# Side-chain swaps in a nanobody against a Thermus Uma2 family endonuclease

The nanobody covered a patch where a helix lay beside β-strands and a short loop. The helix offered arginines, leucines and a serine, while the strands presented aromatic side chains and backbone groups. The target was a Uma2 family endonuclease from Thermus, possibly just one domain of it.

Target sequence: MGHAVKALRTLSAGEYLAWEETQRERHELVEGVPHAMAGASRVHNLLVGNLYALLRPLARARGCRLYSETVKLRIGESTFYYPDLMLVCAGDPPHAYYEDQPCLLIEVVSQATEVIDRREKLSRYLGIQSLQGYLLVDSRTRKVEGFLRRGEGWVYALWEGVQGKTIEVPCLGIHISMGQIYEDTGIPEDTGGQLKTDQI

Starting nanobody: QVQLVESGGGLVQPRGSLRLSCAASGFTFSIVLISWYRQAPGKEREMVSTINMGVDKTNYSDSVKGRFTISRDNAKNTVYLHMNSLKPEDTAVYYCNALGFGENPWGQGTQVTVSS

Co-folded model of the target and the binder:
């Protein structure tokens, strides 16, 4: 393996923002190191679209800004992510291309995501003082995981399978159903590791 | 899957000190937060201190801020609660809690009693 110039040093925030504008692909920045993003699947797009449509009217009613996909989240000096959805309910925007005080983050995920990468991102998100919730919406099964702020601590929530089951949406004071999130995606309903009683 | 075992509780005089240990075992790789909670008789369980394992950030409740310190030893998979300047109102069962993907276990608890 040869050494490339961008492999030899990290980028500052200003360098990254200027450099990324010239790139064909979007890149996240993790402690100064850029990482190219893969394209999204059709199902990923539908899930983001369903969530945006469900949340946008409520975000507007509360004076919150809701972004899908192309607005960066800045964490500290040298880390930038592209959350699938980001809700910001306080403060003026700090920059034309990023936010840094999210109230809610939502990501559409698949099981192919590396466990180490998921843990590191989760740690950084739960360190954001403004954040009240982080939701992970699975793109292969009907599953949503949540990390929800409770006072100074956090709790874990898991929602699976049942269309009528409702999910707490932090910051907006509502619940939405699994059926609403997964509408038109074609993802099969999963009843979660059980024997059907009519087959025993 | 992840198991937590607390130790280090006991009887201590006011203004004394104790160190609690929370030893984690099993598949601890997914754990992001380790927290100490406490529950006094007749009261609800309350958060005392939290450590974010990935970004090394700590938080404390107002009632213990400046008196308690949370720390960790990654080689031993252990988180400590260093309790100083103990008061009778710190008397409680102290529980360790872990938070991560698919895991939110509690330990069994360790009794701390501050006598008067």
């Amino acid at each position: 393996m040869g050494h490339a110039v961008k492999a030899l040093r990290t980028l500052s925030a200003g360098e990254y923002l200027a450099w990324e504008e010239t790139q064909r692909e979007r890149h996240e920045l993790v402690e100064g190191v850029p990482h190219a993003m893969a394209g999204a699947s059709r199902v990923h797009n539908l899930l983001v679209g369903n969530l945006y449509a469900l949340l946008r009217p409520l975000a507007r009613a509360r004076g919150c800004r809701l972004y899908s996909e192309t607005v960066k989240l800045r964490i500290g000096e040298s880390t930038f992510y592209y959350p699938d959805l980001m809700l910001v309910c306080a403060g003026d925007p700090p920059h034309a291309y990023y936010e840094d005080q999210p109230c809610l983050l939502i990501e559409v995920v698949s099981q192919a995501t590396e466990v180490i990468d998921r843990r590191e991102k989760l740690s950084r998100y739960l360190g954001i003082q403004s954040l009240q919730g982080y939701l992970l919406v699975d793109s292969r099964t009907r599953k949503v995981e949540g990390f929800l702020r409770r006072g100074e601590g956090w709790v874990y929530a898991l929602w699976e399978g049942v269309q009528g089951k409702t999910i707490e949406v932090p910051c907006l004071g509502i619940h939405i159903s699994m059926g609403q999130i997964y509408e038109d995606t074609g993802i099969p309903e999963d009843t979660g590791g059980q024997l059907k009683t009519d087959q025993i | 899957q992840v198991q937590l075992v607390e130790s280090g509780g006991g009887l201590v005089q006011p203004r004394g000190s104790l160190r609690l240990s929370c030893a984690a075992s099993g598949f601890t790789f997914s754990i992001v937060l380790i927290s100490w909670y406490r529950q006094a008789p007749g009261k609800e369980r309350e958060m005392v201190s939290t450590i974010n394992m990935g970004v090394d950030k700590t938080n404390y409740s107002d009632s213990v801020k400046g008196r308690f310190t949370i720390s960790r030893d990654n080689a031993k998979n252990t988180v400590y609660l260093h309790m100083n300047s103990l008061k009778p109102e710190d008397t409680a069962v102290y529980y360790c809690n872990a938070l991560g993907f698919g895991e939110n276990p509690w330990g069994q608890g360790t009794q701390v009693t501050v006598s008067s």

Nothing was measured in the lab: every structure was computed, and every effect was judged from a model's rating of the interface. Each mutant was made from, and compared with, the best design so far, called the baseline. Residues were numbered sequentially along each chain, not by an antibody scheme.

## Leucine 33 to proline

The binder's Leu33, in CDR1, rested against the target's Leu126 and Trp154. Following its swap to proline, the complex was predicted to be far less stable, and the baseline stayed. The model could not place the mutant reliably. Proline probably fell short of this hydrophobic patch, and its ring may have strained the backbone.

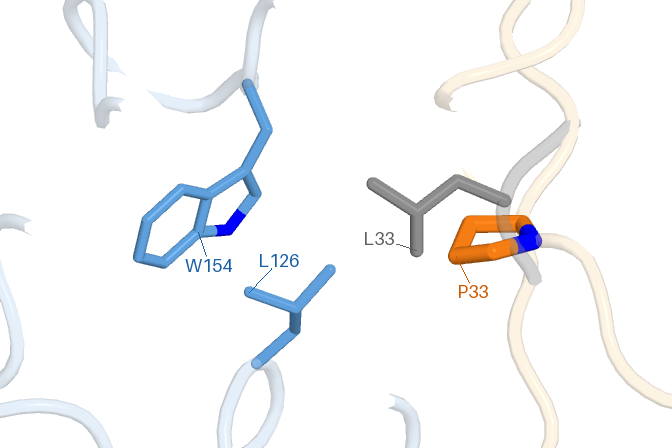
Leucine 33 to proline, overlaid on the baseline's pose near Leu126 and Trp154, with the old side chain gray, the new one orange and target residues blue. Each close-up shows one of several predicted models, with close polar atoms joined by dashes; a bond that most other predictions lack is treated as absent in the text.

## Phenylalanine 29 to isoleucine

Phe29 in CDR1 lay against the target's Val115 and Ile116, and its backbone hydrogen-bonded to Arg119. The isoleucine mutant was predicted to engage the target much less strongly than the baseline and was dropped. No dependable pose emerged. Isoleucine is also hydrophobic, but it branches next to the backbone, which may have distorted the loop.

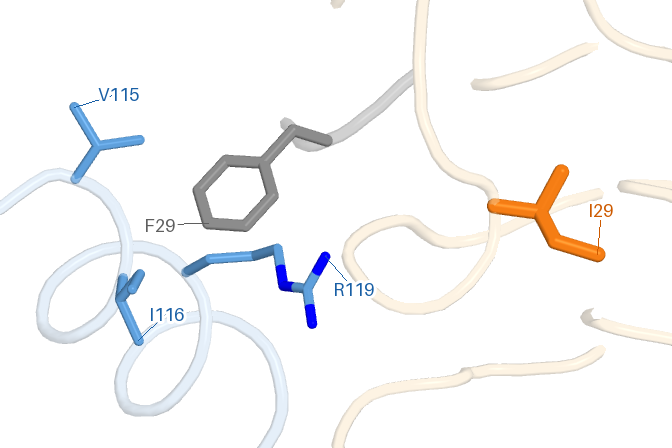
Phenylalanine 29 to isoleucine, overlaid on the baseline's pose beside the target's Val115, Ile116 and Arg119.

## Lysine 57 to arginine

Lys57 in CDR2 hydrogen-bonded to the backbone of the target's Gly127. With arginine there, the modelled complex held about as tightly as the baseline, which remained in place. Arginine made the same bond, so one long, positively charged donor apparently served as well as another.

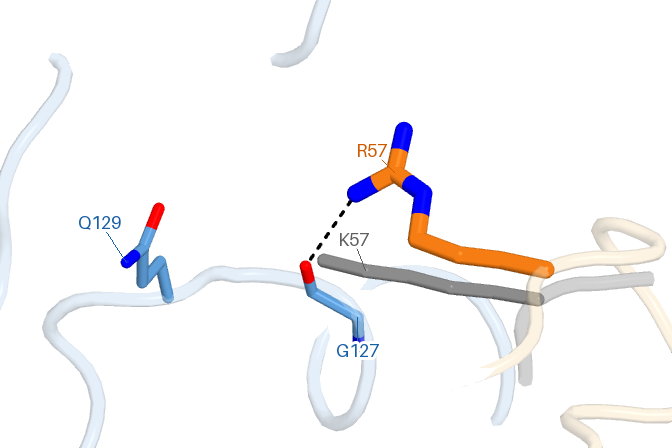
Lysine 57 to arginine, with the target's Gly127 and Gln129.

## Lysine 57 to glutamine and phenylalanine 101 to isoleucine

This mutant changed both Lys57, the partner of the target's Gly127, and Phe101 in CDR3, which sat among the target's Arg118, Leu122, Leu136 and Phe147. After these swaps, predicted stability was about the same, and neither was kept.

Gln57 preserved the hydrogen bond and also leaned on Gly127. The smaller Ile101 reached only Arg118 and Leu122. Elsewhere, the binder's Phe29 lost the target's Val115, Leu99 lost Val155, and Gly102 lost its backbone bond to Tyr156. These contacts may have been dispensable, or one swap may have offset the other.

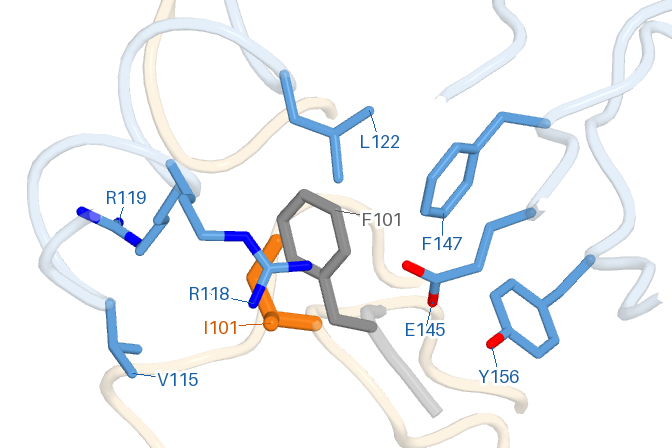
Phenylalanine 101 to isoleucine, with target residues including Arg118, Leu122 and Phe147.

## Phenylalanine 29 to serine and serine 30 to asparagine

In CDR1, Phe29 touched the target's Val115, Ile116 and Arg119, while Ser30 only grazed Arg119. The double mutant was predicted to engage the target more strongly and became the baseline.

Ser29 gave up the hydrophobic packing but kept the backbone bond to Arg119, which Asn30 still only brushed. The binder's Gly102 lost its bond to the target's Tyr156. The contacts did not explain the gain, and neither swap could be credited alone, but the ring at position 29 was evidently not essential.

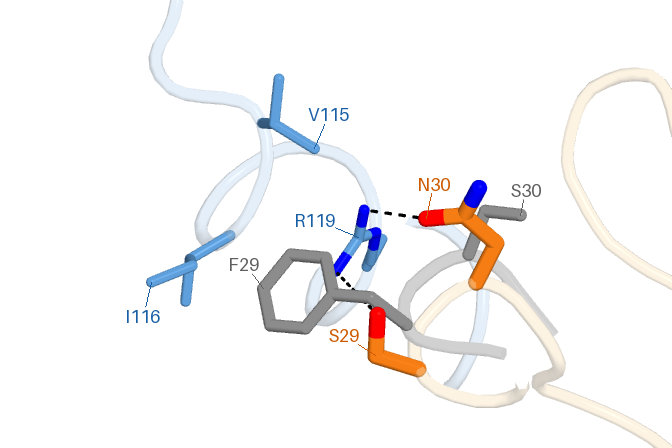
Phenylalanine 29 to serine and serine 30 to asparagine, near the target's Val115, Ile116 and Arg119.

## Asparagine 52 to valine and glycine 102 to threonine

Asn52 in CDR2 hydrogen-bonded to the backbone and side chain of the target's Ser123. Gly102 in CDR3 lightly touched the target's Glu145 and Tyr156. With valine and threonine in their places, the complex was expected to bind far less tightly, so both were discarded.

The model settled on no convincing arrangement. Valine's side chain cannot form hydrogen bonds, and threonine restricts a backbone that glycine leaves flexible. Either change could have been responsible.

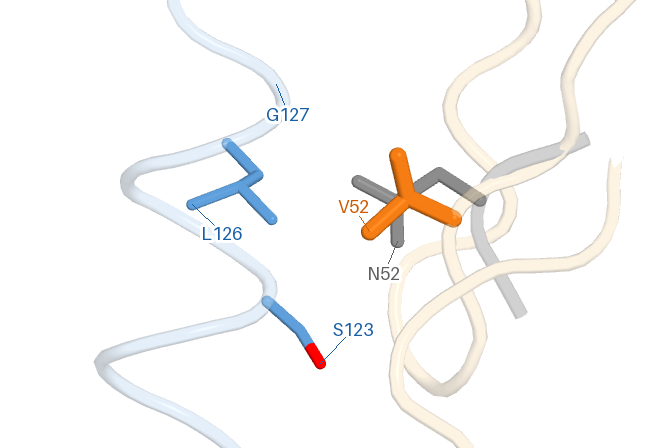
Asparagine 52 to valine, with the target's Ser123, Leu126 and Gly127.

## Serine 29 to arginine

The binder's Ser29 met the target's Arg119 through a backbone hydrogen bond. Following the swap to arginine, the computed complex was about equally stable, and serine stayed. The bond persisted and the long side chain added no contact, suggesting that this position worked mainly through its backbone.

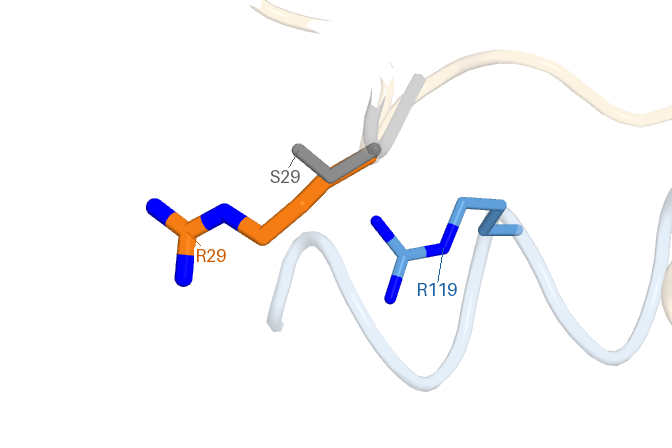
Serine 29 to arginine, beside the target's Arg119.

## Lysine 57 to threonine and glycine 100 to tyrosine

Lys57 bonded to the target's Gly127, and Gly100 in CDR3 skimmed the target's Phe147 and Tyr156. The mutant carrying threonine and tyrosine was predicted to engage the target less strongly and was set aside.

Thr57 made no lasting contact, probably being too short to reach where lysine, arginine and glutamine had. Tyr100 touched the same aromatics as faintly as glycine did. The lost bond was a plausible cause, although tyrosine's effect was not separated from it.

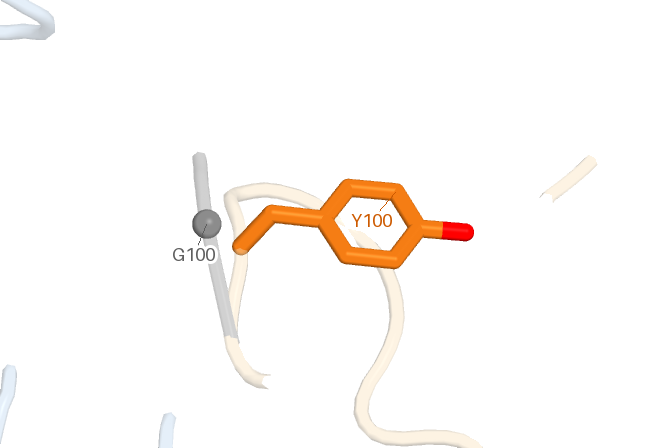
Glycine 100 to tyrosine, with no target residue close enough to be drawn.

## Valine 32 to glutamate

Val32 in CDR1 nestled against the target's Leu122 and Ser123. The complex with the glutamate mutant was predicted to bind far less tightly, leaving the baseline unchanged. Its pose was uncertain. Although target arginines lay nearby, the swap likely pushed a charge against leucine, where shedding water would be costly.

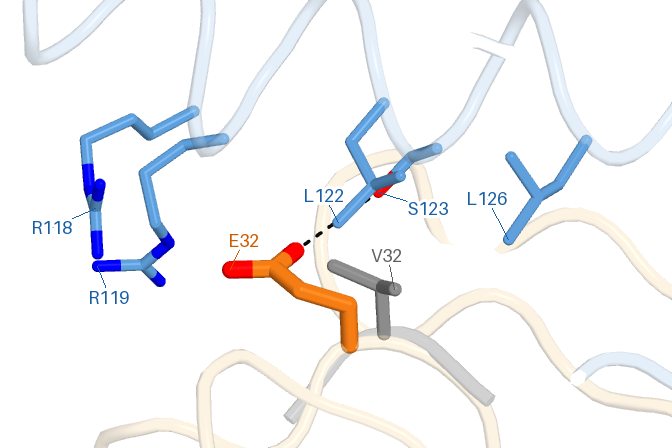
Valine 32 to glutamate, with target residues including Arg119, Leu122 and Ser123.

## Glycine 102 to isoleucine

The binder's Gly102 made only glancing contact with the target's Glu145 and Tyr156. After the swap to isoleucine, predicted stability fell sharply, and the mutant was dropped. Ile102 had no consistent target contact. CDR3 may have needed glycine's small size or backbone freedom to hold its shape.

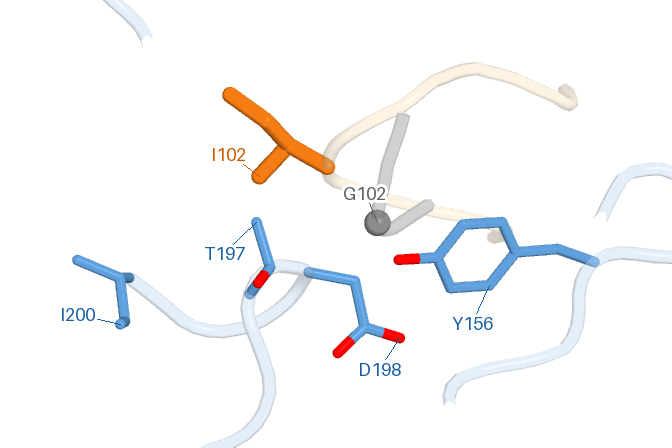
Glycine 102 to isoleucine, with the target's Tyr156, Thr197, Asp198 and Ile200.

## Glycine 102 to serine

The same glycine, at the edge of the target's Glu145 and Tyr156, was next replaced by serine. This mutant was predicted to engage the target less strongly than the baseline, so glycine stayed.

Ser102 gained a hydrogen bond to Glu145. The binder's Ser61 also formed a backbone bond to the target's Glu152, but this came with the binder's Asp62 close to that like charge. Repulsion may have contributed, though the setbacks with both serine and isoleucine pointed to a preference for glycine itself.

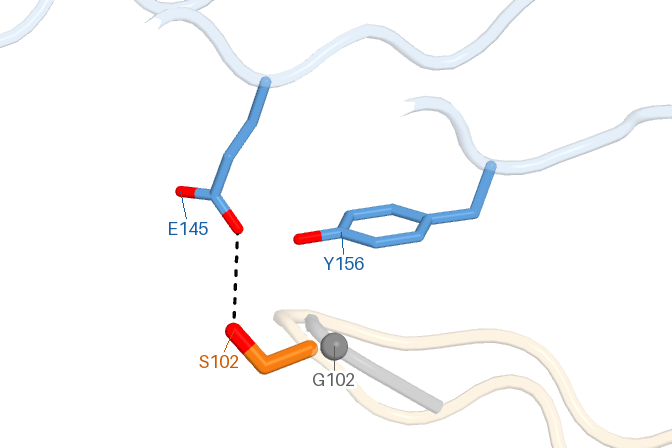
Glycine 102 to serine, with the target's Glu145 and Tyr156.

## Asparagine 104 to glutamine

Asn104 in CDR3 lay against the target's Tyr156. With glutamine there, the modelled complex bound more tightly, and this mutant became the baseline.

Gln104 hydrogen-bonded to the backbone of the target's Trp154 and Tyr156 and pressed against Val155 and Tyr156. The binder's Met47 picked up the target's Gly153, while Leu99 lost Val155. The extra methylene probably brought the amide within reach of the strand's backbone.

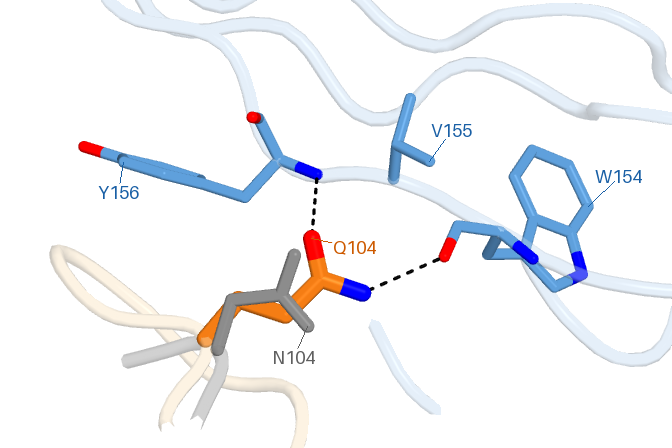
Asparagine 104 to glutamine, with the target's Trp154, Val155 and Tyr156.

## Glycine 100 to methionine

The binder's Gly100 was in slight contact with the target's Phe147 and Tyr156. Following its swap to methionine, the complex was predicted to be more stable, and the swap was carried forward. Met100 still only grazed those residues, so the contacts offered no explanation. It may have steadied CDR3 from within.

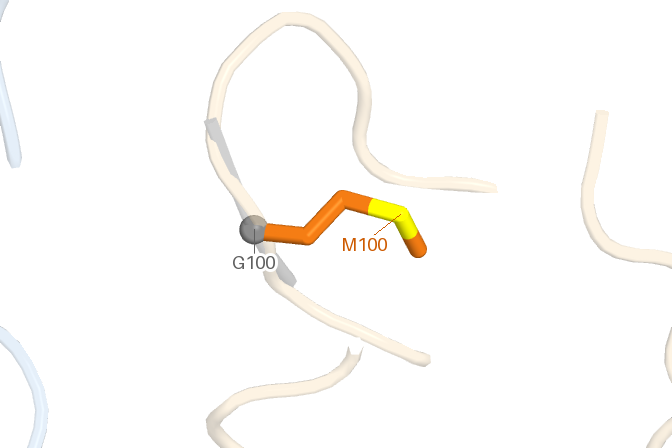
Glycine 100 to methionine, with no target residue near enough to appear.

## Leucine 33 to proline in the updated baseline

The binder's Leu33 still rested on the target's Leu126 and Trp154 when proline was tried again. The mutant was predicted to engage the target far less strongly and was discarded. Once more there was no trustworthy pose, suggesting that gains elsewhere could not make up for losing this leucine.

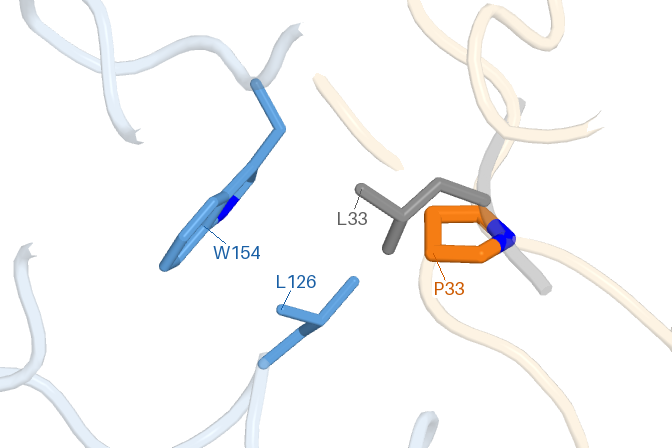
Leucine 33 to proline, overlaid on the baseline's pose by the target's Leu126 and Trp154.

## Leucine 99 to phenylalanine

Leu99 in CDR3 fitted against the target's Phe147, Trp154, Val155 and Tyr156. The complex with the phenylalanine mutant was expected to bind much less tightly, so leucine stayed. The model could not position this mutant with confidence. A larger, rigid ring probably did not fit among the target's own aromatics.

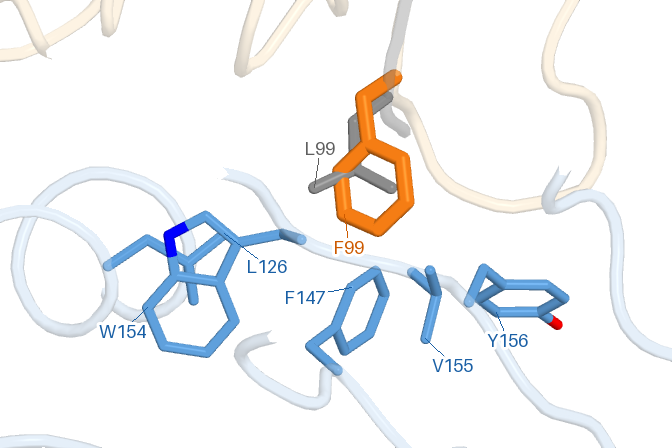
Leucine 99 to phenylalanine, with target residues including Phe147, Trp154 and Tyr156.

## Methionine 53 to asparagine

Met53 in CDR2 had no persistent contact with the target. Following the swap to asparagine, the computed complex was far less stable, and the baseline was retained. Asn53 brushed the target's Ser123, while the binder's Val55 lost its backbone bond to that serine. Methionine may have supported the loop shape that presented this bond.

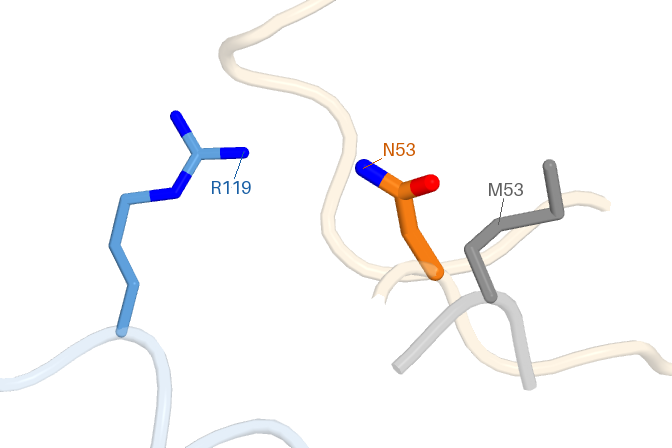
Methionine 53 to asparagine, with the target's Arg119.

## The final design and what the target favored

The best design carried phenylalanine 29 to serine, serine 30 to asparagine, glycine 100 to methionine and asparagine 104 to glutamine. It was predicted to bind far better than the starting nanobody, with a confidently modelled interface.

Final nanobody: QVQLVESGGGLVQPRGSLRLSCAASGFTSNIVLISWYRQAPGKEREMVSTINMGVDKTNYSDSVKGRFTISRDNAKNTVYLHMNSLKPEDTAVYYCNALMFGEQPWGQGTQVTVSS

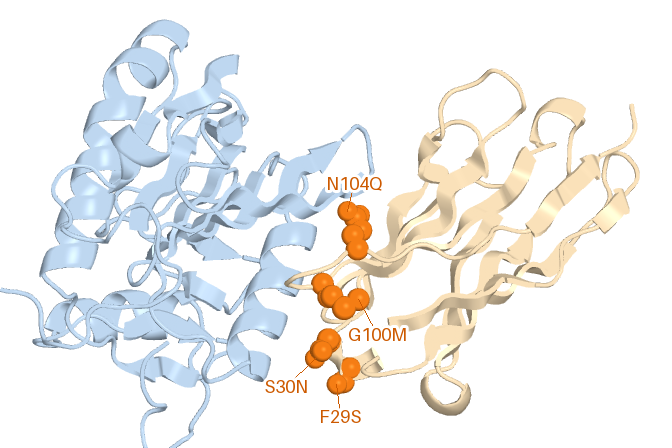
The whole final complex, with the target pale blue, the binder pale orange and side chains that differ from the start as orange spheres.

The predictions favored a closely fitted hydrophobic core: the binder's Val32 on the target's Leu122, Leu33 on Leu126 and Trp154, and Leu99 among Phe147, Trp154 and Tyr156. The binder's Phe101 extended this core toward Arg118 and Leu136, though isoleucine was tolerated there alongside glutamine at 57.

Around the core, they favored hydrogen bonds. The binder's Asn52, Gly54 and Val55 converged on the target's Ser123, a glutamine at 104 reached the strand backbone, and the backbone at 29 met Arg119, with either serine or arginine as the side chain. Position 57 accepted long polar residues. Methionine at 53 and 100 and glycine at 102 were preferred despite little direct contact.

The predictions argued against charge at 32, proline at 33, an aromatic ring at 99, isoleucine at 29, asparagine at 53 and any of the side chains tried at 102.